Engineer: The surface our nanobody covers on this target, a ubiquitin-like domain-containing protein from Solanaceae, combines strand, helix and loop, with greasy patches lying among charged residues. Both chains are numbered sequentially from their first residue.

Target: MAGGPRIRIKVESPTSKFYTEVRGNSTVKELMKIIIKVWGDEYMSVYHKSTKMKSDQPLSAYHIKDGSIVKIKIFAEPPDEPPQRPTWTRQPLASGHST

Starting nanobody: QVQLQESGGGLVMTGGSLRLSCAVSGRTFSIILLAWFRQAPGKEREFVSGMSADGLPWYSADSVKDRFTISRDKTKNTVYLQMNSLKPEDTAVYYCAAVVRRRLPVFDDESDYNYWGQGTQVTVSS

Here is the predicted structure of the unmutated complex.
């Protein structure tokens, strides 16, 4: 059961940005699924301010609220010690994951 | 092979409202982003507002973000631009555009948009 009020957040990469809505009790993994629809199944780390977020944690654990900015770092290949393992696969960037 | 057809343009008074439509057909499952751009006479084409094909992520130019809203009808493959509080500066040809098969697309970078409609004229009179 989805719960909590919807909040609007800004997602930024080095080159691009967009807004999206999530539930306040959404996990970082759920946010990453939204990001993947735009930027594909890339190796990503997700940050709020300077804190790298873990995919299995709720956004609220990182104090994300309406108006928060989440920053994305994208890697060409897995880092030596991957920060999270939310959705990585060997899958190519797939247009089939878009709506 | 994506086809885009704009409609809904016309003449409107300053302060008025207008809703543009973009009918999307062809290989619609391959679309990543949909957006509106506009071009006033003698000016370069500029980004207005865009959204992901699933309708959730979006971005809008600062000049319109408080007045224009992009949306879609999930059942009709149609994207809308609701334009409120129109100003003479909004006079332009408005284009619908789509991104297909781009890695790491940028919402407001027109070079990422590989399919374009023919445009619809919006004229805002004093």
């Amino acid at each position: 059961m989805a719960g909590g009020p919807r909040i609007r957040i800004k997602v930024e990469s080095p080159t691009s940005k967009f807004y999206t809505e999530v539930r306040g009790n959404s996990t970082v993994k759920e946010l990453m699924k939204i990001i993947i629809k735009v930027w594909g199944d890339e190796y990503m780390s997700v940050y709020h301010k300077s804190t790298k977020m873990k995919s299995d944690q709720p956004l609220s654990a990182y104090h994300i609220k309406d108006g928060s900015i989440v920053k994305i770092k994208i890697f060409a290949e897995p880092p030596d010690e991957p920060p999270q393992r939310p959705t990585w696969t060997r899958q190519p960037l797939a247009s089939g994951h878009s709506t | 092979q994506v086809q885009l057809q704009e409609s809904g343009g016309g003449l409107v008074m300053t302060g008025g409202s207008l809703r543009l439509s973009c009918a999307v057909s062809g290989r619609t499952f391959s679309i990543i982003l949909l957006a509106w751009f506009r071009q006033a006479p003698g000016k370069e084409r500029e980004f207005v507002s865009g959204m992901s094909a699933d309708g959730l992520p979006w971005y809008s130019a600062d000049s319109v973000k408080d007045r224009f809203t992009i949306s879609r009808d999930k059942t009709k493959n149609t994207v809308y631009l609701q334009m409120n509080s129109l100003k003479p500066e909004d006079t332009a040809v408005y284009y619908c555009a789509a991104v297909v098969r781009r890695r790491l697309p940028v919402f407001d970078d027109e070079s990422d948009y590989n399919y374009w409609g023919q445009g619809t004229q919006v004229t805002v009179s004093s």

Which residues meet in that starting complex?

Analyst: Two of the binder's loops do most of the work. In CDR2, Asp54 forms a salt bridge with the target's Lys37, Leu56 rests on Ile34, and Pro57 sits against Phe18, Ile34 and Val38. Trp58 covers Arg8, Tyr19, Thr20 and Glu21, and its backbone bonds to that of Tyr19. Tyr59 lies on Lys17, Phe18 and Tyr19. In CDR3, Arg103 pairs with Glu42, Leu104 and Pro105 lean on Trp39, Val106 meets Ser16, and Phe107 meets Phe18. Every structure and every binding outcome we discuss is a computer prediction, not a measurement.

Engineer: Take the mutant I32L/Y59S/R103N. Ile32, in CDR1, only grazes the target's Lys37 and Val38; Tyr59 and Arg103 have the contacts you just gave. Hypothetically, would these substitutions make the binder worse at binding the target, or better?

Analyst: Worse, by a large margin in the predictions, so the parent sequence stays as it is. The model finds no reliable way to dock the mutant. Serine gives up an aromatic ring and asparagine gives up a positive charge, and either could plausibly hurt, but the three changes came together and can't be separated.

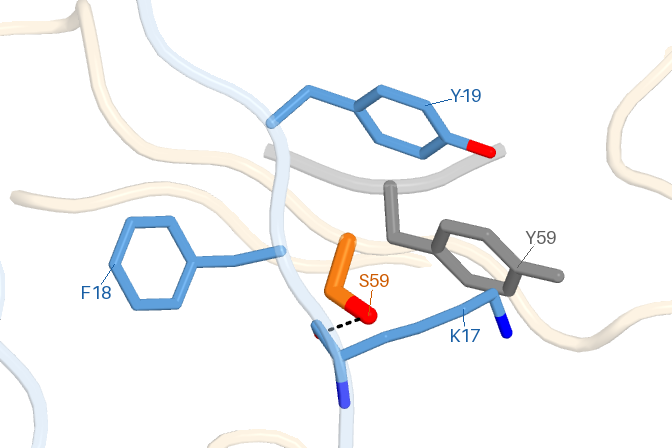
Close-up of Y59S, with the old side chain in gray, the new one in orange, and the target's Lys17, Phe18 and Tyr19 in blue. Dashes in these pictures mark polar contacts in a single prediction; the text counts only contacts that most of the models share.

Engineer: Next, I31H/I32L/D54Y. Ile31, in CDR1, has no steady contact with the target, Ile32 grazes Lys37 and Val38, and Asp54 holds the salt bridge to Lys37. Should I expect binding to stay intact, or change?

Analyst: Change, for the worse, and the predicted drop is large. Again no dependable pose emerges. Tyrosine lacks the negative charge that pairs with Lys37, which is a likely contributor, though this mutant alone can't prove it.

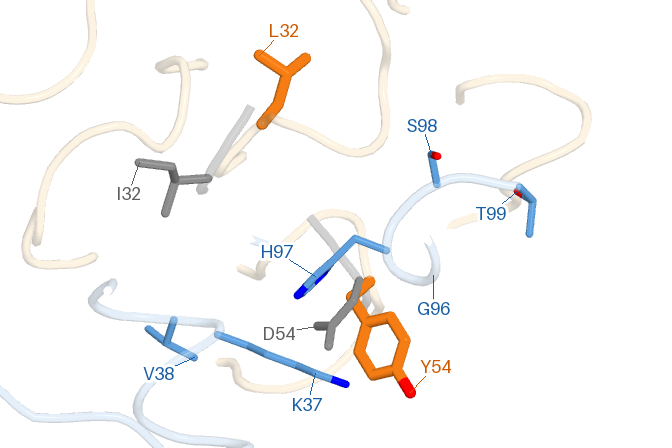
Close-up of D54Y and I32L near the target's Lys37 and Val38.

Engineer: Now a single substitution, P57E in CDR2. Pro57 touches the target's Phe18, Ile34 and Val38. Is the mutant a stronger or weaker binder than the parent sequence?

Analyst: Stronger, according to the predictions, so P57E is carried forward. Glu57 still covers Phe18, Ile34 and Val38, and adds contact with Thr20, a hydrogen bond to it, and a salt bridge with Lys37. Leu56 loses its packing on Ile34 and Tyr59 its packing on Phe18. The likely gain is a negative charge placed near a lysine.

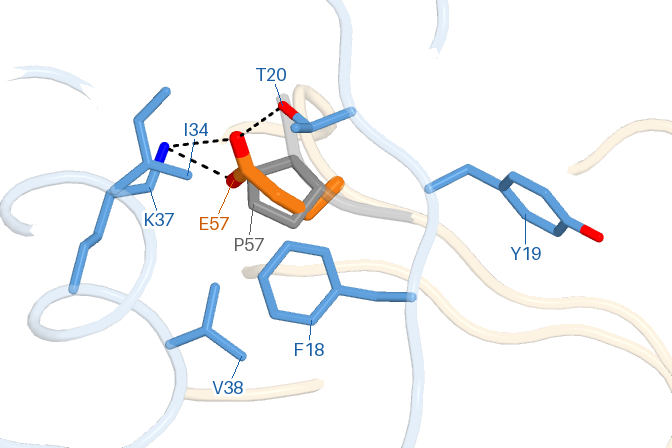
Close-up of P57E with the target's Phe18, Thr20, Ile34, Lys37 and Val38.

Engineer: With Glu57 in the parent sequence, consider W58N/L104F/F107Y. Trp58 covers Arg8, Tyr19, Thr20 and Glu21. In CDR3, Leu104 packs against Trp39 and Glu42 and shares a backbone-to-backbone bond with Trp39, while Phe107 packs on Phe18 and Val38 and uses its backbone to bond Ser16. Up, down, or flat?

Analyst: Down, and steeply, in the predicted ranking. The parent sequence is unchanged, and the mutant has no trustworthy pose. Asparagine is far smaller than tryptophan, so lost coverage is a reasonable suspicion, but three positions changed at once.

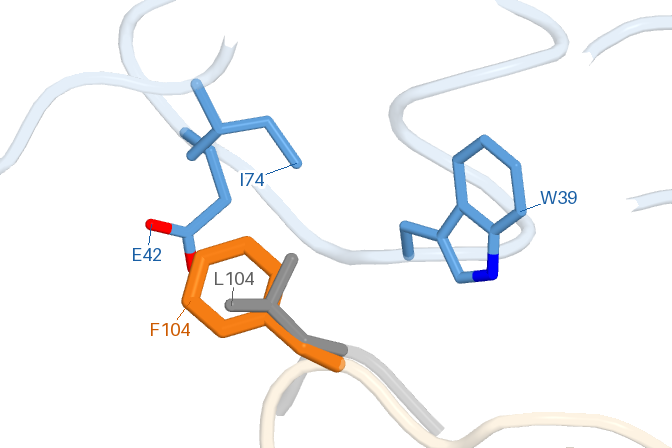
Close-up of L104F, laid onto the earlier design's pose, with the target's Trp39, Glu42 and Ile74.

Engineer: Then F107M by itself. Phe107 has the contacts I just listed: Phe18, Val38 and the backbone bond to Ser16. Is this mutant an improvement for binding the target?

Analyst: No, it's a large step backward as predicted, and Phe107 stays. Met107 only brushes Ser16, Lys17 and Phe18, and the bond to Ser16 is gone. Methionine is greasy but has no aromatic ring, which may be why it holds this patch less well here.

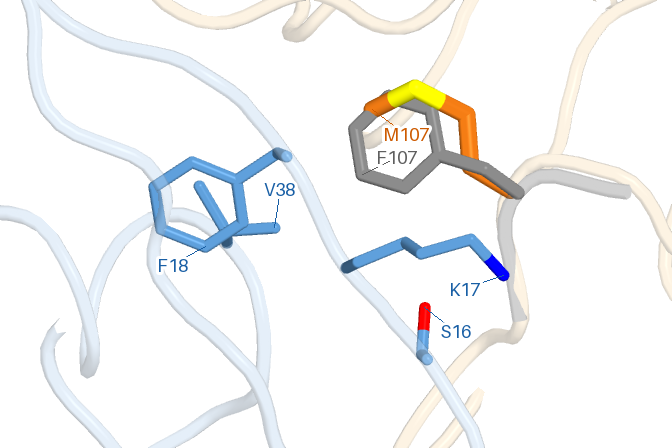
Close-up of F107M with the target's Ser16, Lys17, Phe18 and Val38.

Engineer: What about L104S? Leu104 sits on Trp39 and Glu42, with its backbone bonded to that of Trp39. Would serine there make the binder worse, or better?

Analyst: Worse, and by a lot in the model, so leucine stays. Ser104 actually gains hydrogen bonds, to the backbone of Trp39 and to Asp41, and keeps the backbone-to-backbone bond. What it lacks is leucine's greasy bulk, which probably matters more beside Trp39 than the extra polar contacts do. Asp54 also loses its packing on Lys37.

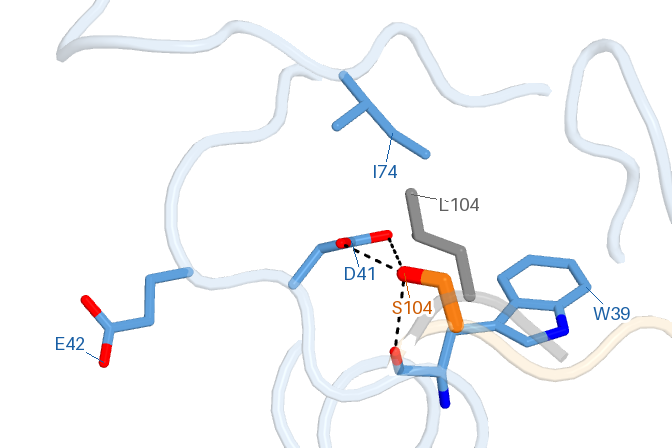
Close-up of L104S with the target's Trp39, Asp41, Glu42 and Ile74.

Engineer: S52M is in CDR2, where Ser52 makes only slight contact with Val38. Should I expect that to leave binding intact, or change it?

Analyst: Change it, for the worse, with a large predicted loss. The parent sequence stands. No convincing pose comes out, so there are no new contacts to read. Methionine is much bulkier than serine, and a tight spot might not admit it.

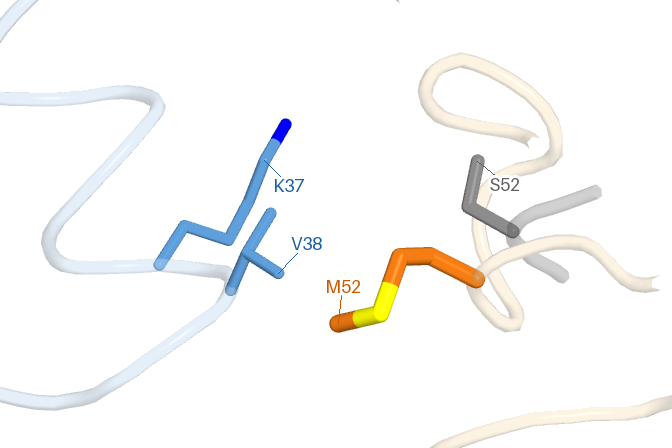
Close-up of S52M with the target's Lys37 and Val38.

Engineer: Y59H swaps one ring for another in CDR2. Tyr59 now lies on Lys17 and Tyr19. Stronger or weaker than the parent sequence?

Analyst: Weaker, and far so in the predictions; Tyr59 is kept. The mutant's docking can't be pinned down. Histidine is smaller and more polar than tyrosine, so it probably offers less cover for these two residues.

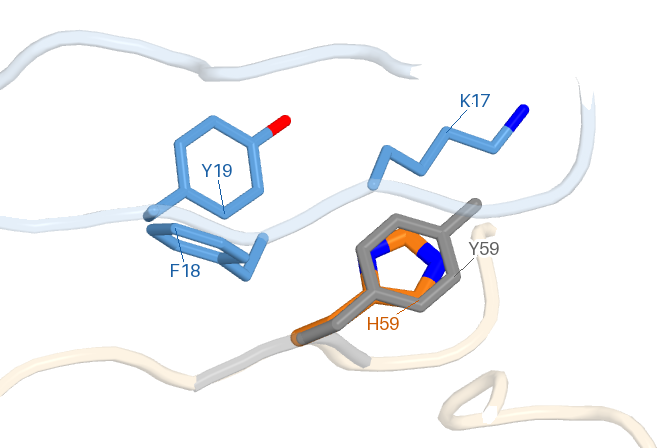
Close-up of Y59H, laid onto the earlier design's pose, with the target's Lys17, Phe18 and Tyr19.

Engineer: P105L, in CDR3. Pro105 packs on Trp39 and bonds to it through its own backbone. Up, down, or flat?

Analyst: Down, a large predicted fall, so the proline remains. The modelled complex loses its definition. Leucine is also greasy, so greasiness alone evidently isn't enough; proline's rigidity may help to hold the loop in shape.

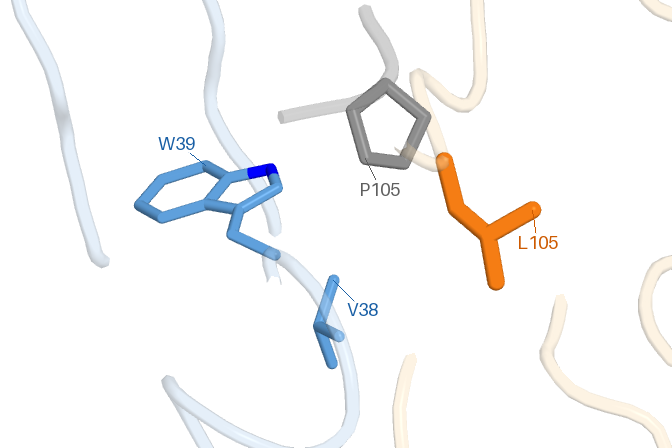
Close-up of P105L with the target's Val38 and Trp39.

Engineer: Here is D54Y again, this time alone. Asp54 both packs on Lys37 and forms a salt bridge with it. Is the mutant an improvement over the parent sequence?

Analyst: No, it's a step backward, and a large one by prediction. Asp54 stays. Tyr54 has no steady contact with the target, Glu57 loses its own salt bridge to Lys37, and Trp58 lets go of Thr20. Losing the negative charge opposite Lys37 is the likely fault.

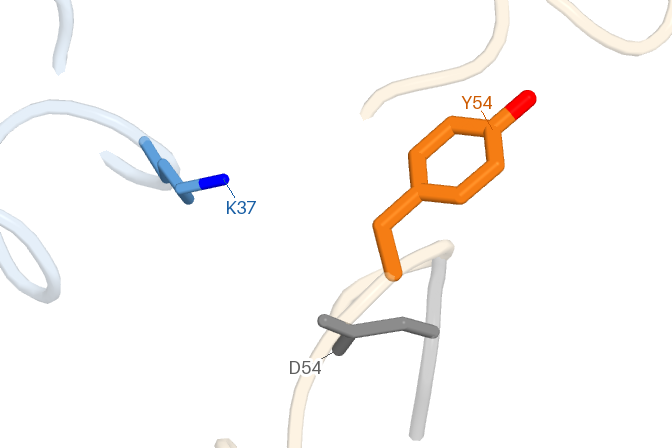
Close-up of D54Y with the target's Lys37.

Engineer: F29S/V99I/F107M brings methionine back at 107. Phe29, in CDR1, and Val99, in CDR3, have no steady contact with the target; Phe107 packs on Phe18 and Val38 and bonds Ser16 through its backbone. Would the three together make binding worse, or better?

Analyst: Better, in the computed ranking, and all three are carried forward. Met107 keeps the backbone bond to Ser16 but loses the packing on Phe18 and Val38. Ser29 and Ile99 still don't touch the target steadily. The contacts don't explain the gain. Since F107M alone fared badly, the other two changes seem to alter its effect, but we can't say which one, or how.

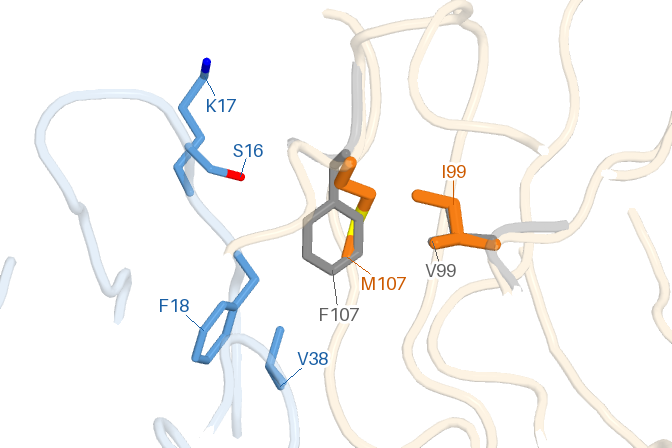
Close-up of F107M and V99I with the target's Ser16, Lys17, Phe18 and Val38.

Engineer: From that new parent sequence, D54P. Asp54 still packs on Lys37 and pairs with its charge. Does binding stay intact, or change?

Analyst: It changes for the worse, with another large predicted loss, and Asp54 remains. The model offers no firm pose. Proline, like tyrosine before it, has no negative charge to answer Lys37.

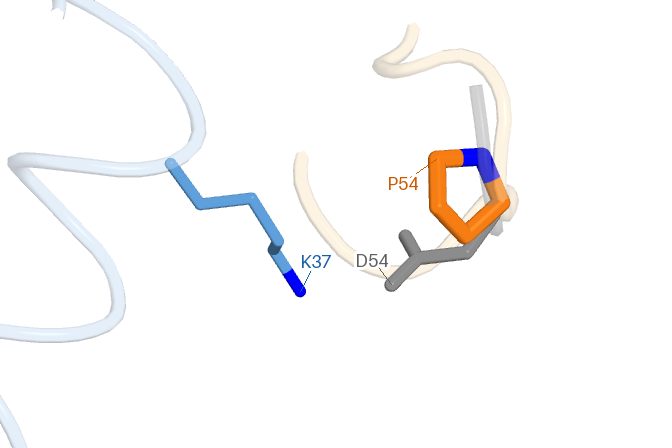
Close-up of D54P with the target's Lys37.

Engineer: W58Q/L104H/P105M changes three contact residues. Trp58 covers Arg8, Tyr19, Thr20 and Glu21; Leu104 packs on Glu42 and bonds Trp39 backbone to backbone; Pro105 packs on Trp39 and bonds to it. Stronger or weaker?

Analyst: Weaker, by a wide predicted margin, so nothing is carried forward. The complex no longer resolves into a believable pose. Glutamine and histidine are more polar than the residues they replace, which may hurt on greasy ground, but the blame can't be divided.

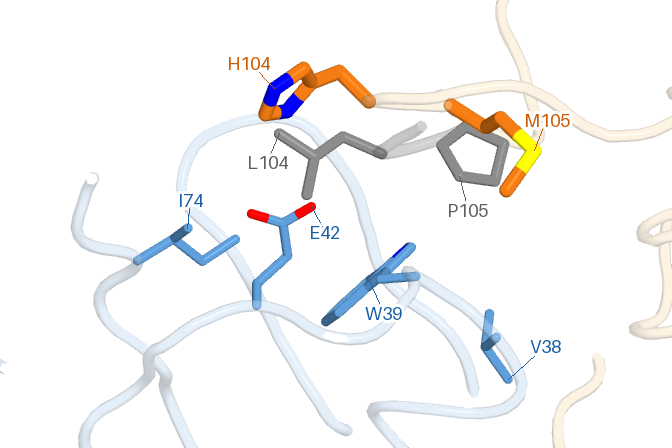
Close-up of L104H and P105M, laid onto the earlier design's pose, with the target's Val38, Trp39, Glu42 and Ile74.

Engineer: E57I puts a greasy residue where Glu57 touches Phe18, Thr20, Ile34 and Val38, bonds Thr20 and pairs with Lys37. Up, down, or flat?

Analyst: Down, a plain predicted loss, and Glu57 stays. Ile57 keeps only Phe18 and Ile34, and the whole pose shifts. Ile32 and Leu33 now pack on Val38 and Leu56 on Ile34, while Asp54 loses its packing on Lys37 and Met107 its bond to Ser16. Isoleucine can't replace glutamate's charge, and the new greasy contacts apparently don't make up for it.

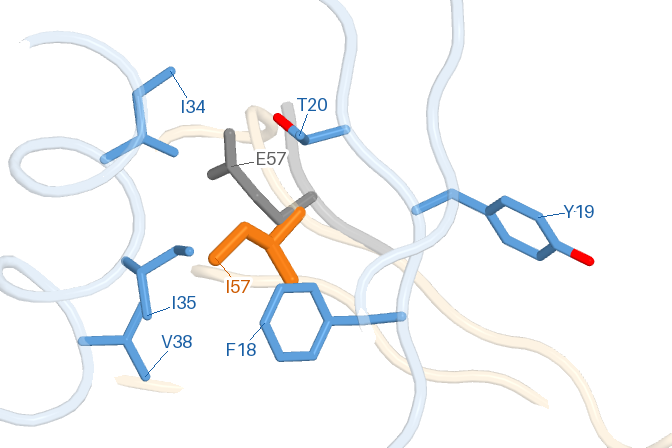
Close-up of E57I, with the old binder laid onto the new pose, and the target's Phe18, Thr20, Ile34 and Val38.

Engineer: M107L, then. Met107's steady contact is its backbone bond to Ser16. Is leucine an improvement?

Analyst: No, it's a big step backward in the predictions, and methionine stays. Leu107 only skims Ser16 and Lys17, without the bond, and Leu56 loses a backbone bond to Thr20. The two side chains are similarly greasy, so simple chemistry doesn't account for a drop this large.

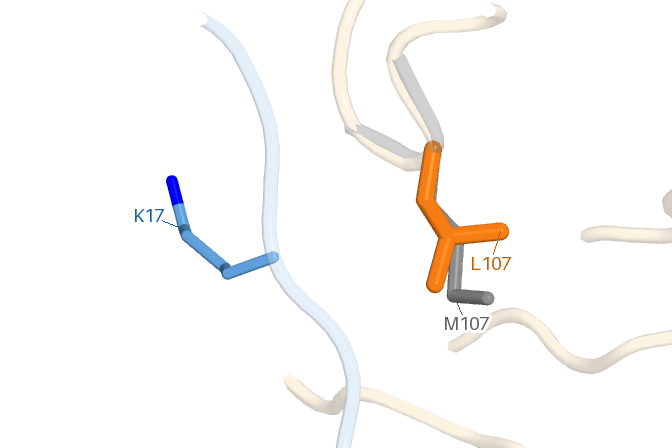
Close-up of M107L, with the old binder laid onto the new pose, and the target's Lys17.

Engineer: I32K tests CDR1 alone. Ile32 lightly touches Lys37 and Val38. Would lysine make the binder worse, or better?

Analyst: Neither, by prediction; the two come out about level, and the parent sequence keeps Ile32. Lys32 makes similarly light contact with Lys37, Val38, Trp39 and Gly40, and Leu56 loses its backbone bond to Thr20. With so little contact before or after, a small effect is unsurprising.

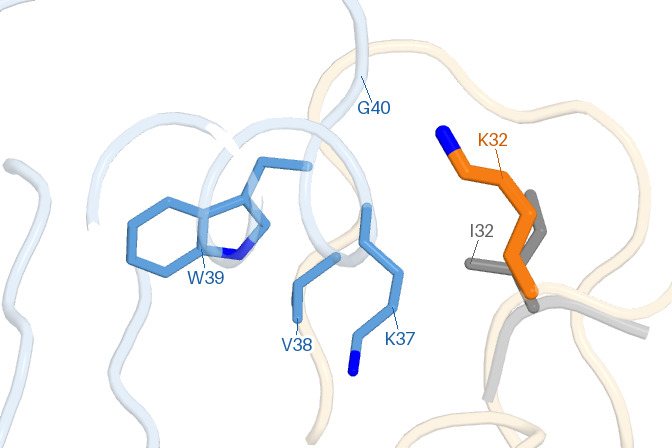
Close-up of I32K with the target's Lys37, Val38, Trp39 and Gly40.

Engineer: V106R is in CDR3, where Val106 packs on Thr15. Should I expect binding to hold steady, or change?

Analyst: Change, for the better, in the modelled ranking, so V106R joins the parent sequence. Arg106 packs on both Thr15 and Ser16, although Leu56 again loses its backbone bond to Thr20. The longer side chain probably covers more of this polar edge.

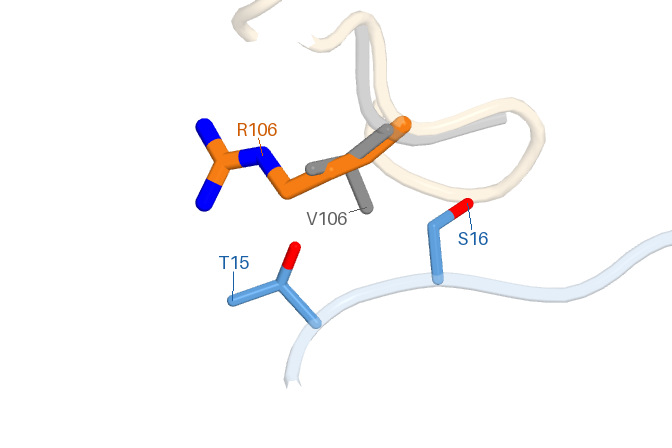
Close-up of V106R with the target's Thr15 and Ser16.

Engineer: L56I is a subtle one in CDR2. Leu56 has light contact with Tyr19, Thr20, Glu21 and Lys37. Stronger or weaker than the parent sequence?

Analyst: Weaker, and surprisingly far so in the prediction; Leu56 stays. Ile56 still brushes Tyr19, Thr20 and Lys37, but Asp108, in CDR3, loses its salt bridge with Lys17. Leucine and isoleucine match in size and greasiness, so the contacts leave most of this result unexplained.

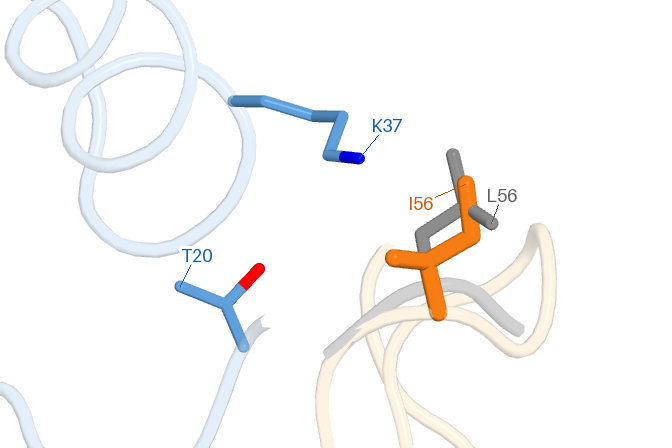
Close-up of L56I with the target's Thr20 and Lys37.

Engineer: P105L once more, now with Arg106 beside it. Pro105 still packs on Trp39 and bonds to it through its backbone. Up, down, or flat?

Analyst: Down, again by a large predicted margin, and Pro105 stays. As before, no solid pose appears. The same swap fails in both backgrounds, which fits a need for proline's stiffness, though that remains an inference.

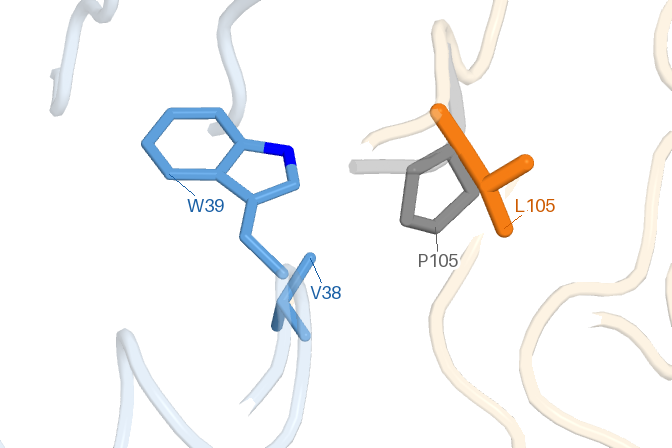
Close-up of P105L, laid onto the earlier design's pose, with the target's Val38 and Trp39.

Engineer: So which sequence comes out on top?

Analyst: The one carrying F29S, P57E, V99I, V106R and F107M. It is predicted to be a far better binder than the starting nanobody, with a confidently modelled interface.

Best design: QVQLQESGGGLVMTGGSLRLSCAVSGRTSSIILLAWFRQAPGKEREFVSGMSADGLEWYSADSVKDRFTISRDKTKNTVYLQMNSLKPEDTAVYYCAAIVRRRLPRMDDESDYNYWGQGTQVTVSS

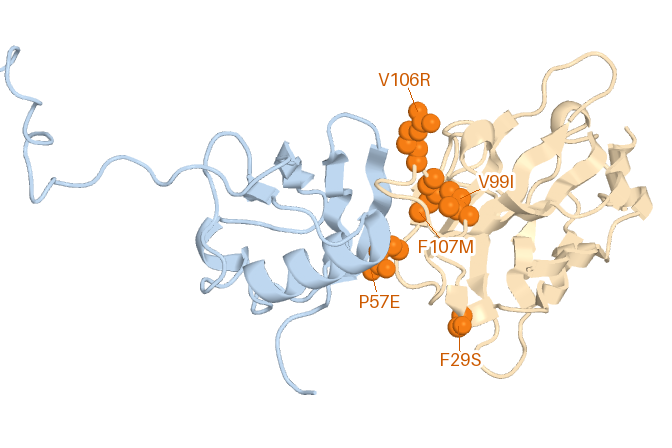
The whole final complex, with the target in pale blue, the binder in pale orange, and the side chains that differ from the start as orange spheres.

Engineer: What does this target want from a binder?

Analyst: The predictions favor negative charge facing Lys37. Asp54 and Glu57 both supply it; Tyr or Pro at 54 does badly, and at 57 glutamate outranks both proline and isoleucine. Next to them, keep Tyr59 for Lys17 and Tyr19, since histidine is a poor substitute. Keep Trp58 across Arg8, Tyr19, Thr20 and Glu21 too, with more doubt, because its replacements were only modelled alongside other changes.

In CDR3, the predictions favor a greasy Leu104 and a proline at 105 against Trp39; serine at 104 and leucine at 105 both cost a great deal. Arg103 suits Glu42 by charge, but it was never tested alone. A long Arg106 is favored over valine beside Thr15 and Ser16.

Avoid bulk at Ser52, and leave Leu56 alone even though its contacts are light. Position 107 depends on its surroundings: methionine is favored only together with F29S and V99I, and leucine is not favored after that. Ile32 looks tolerant, at least of lysine. Whether any of this holds for the real proteins is still unknown.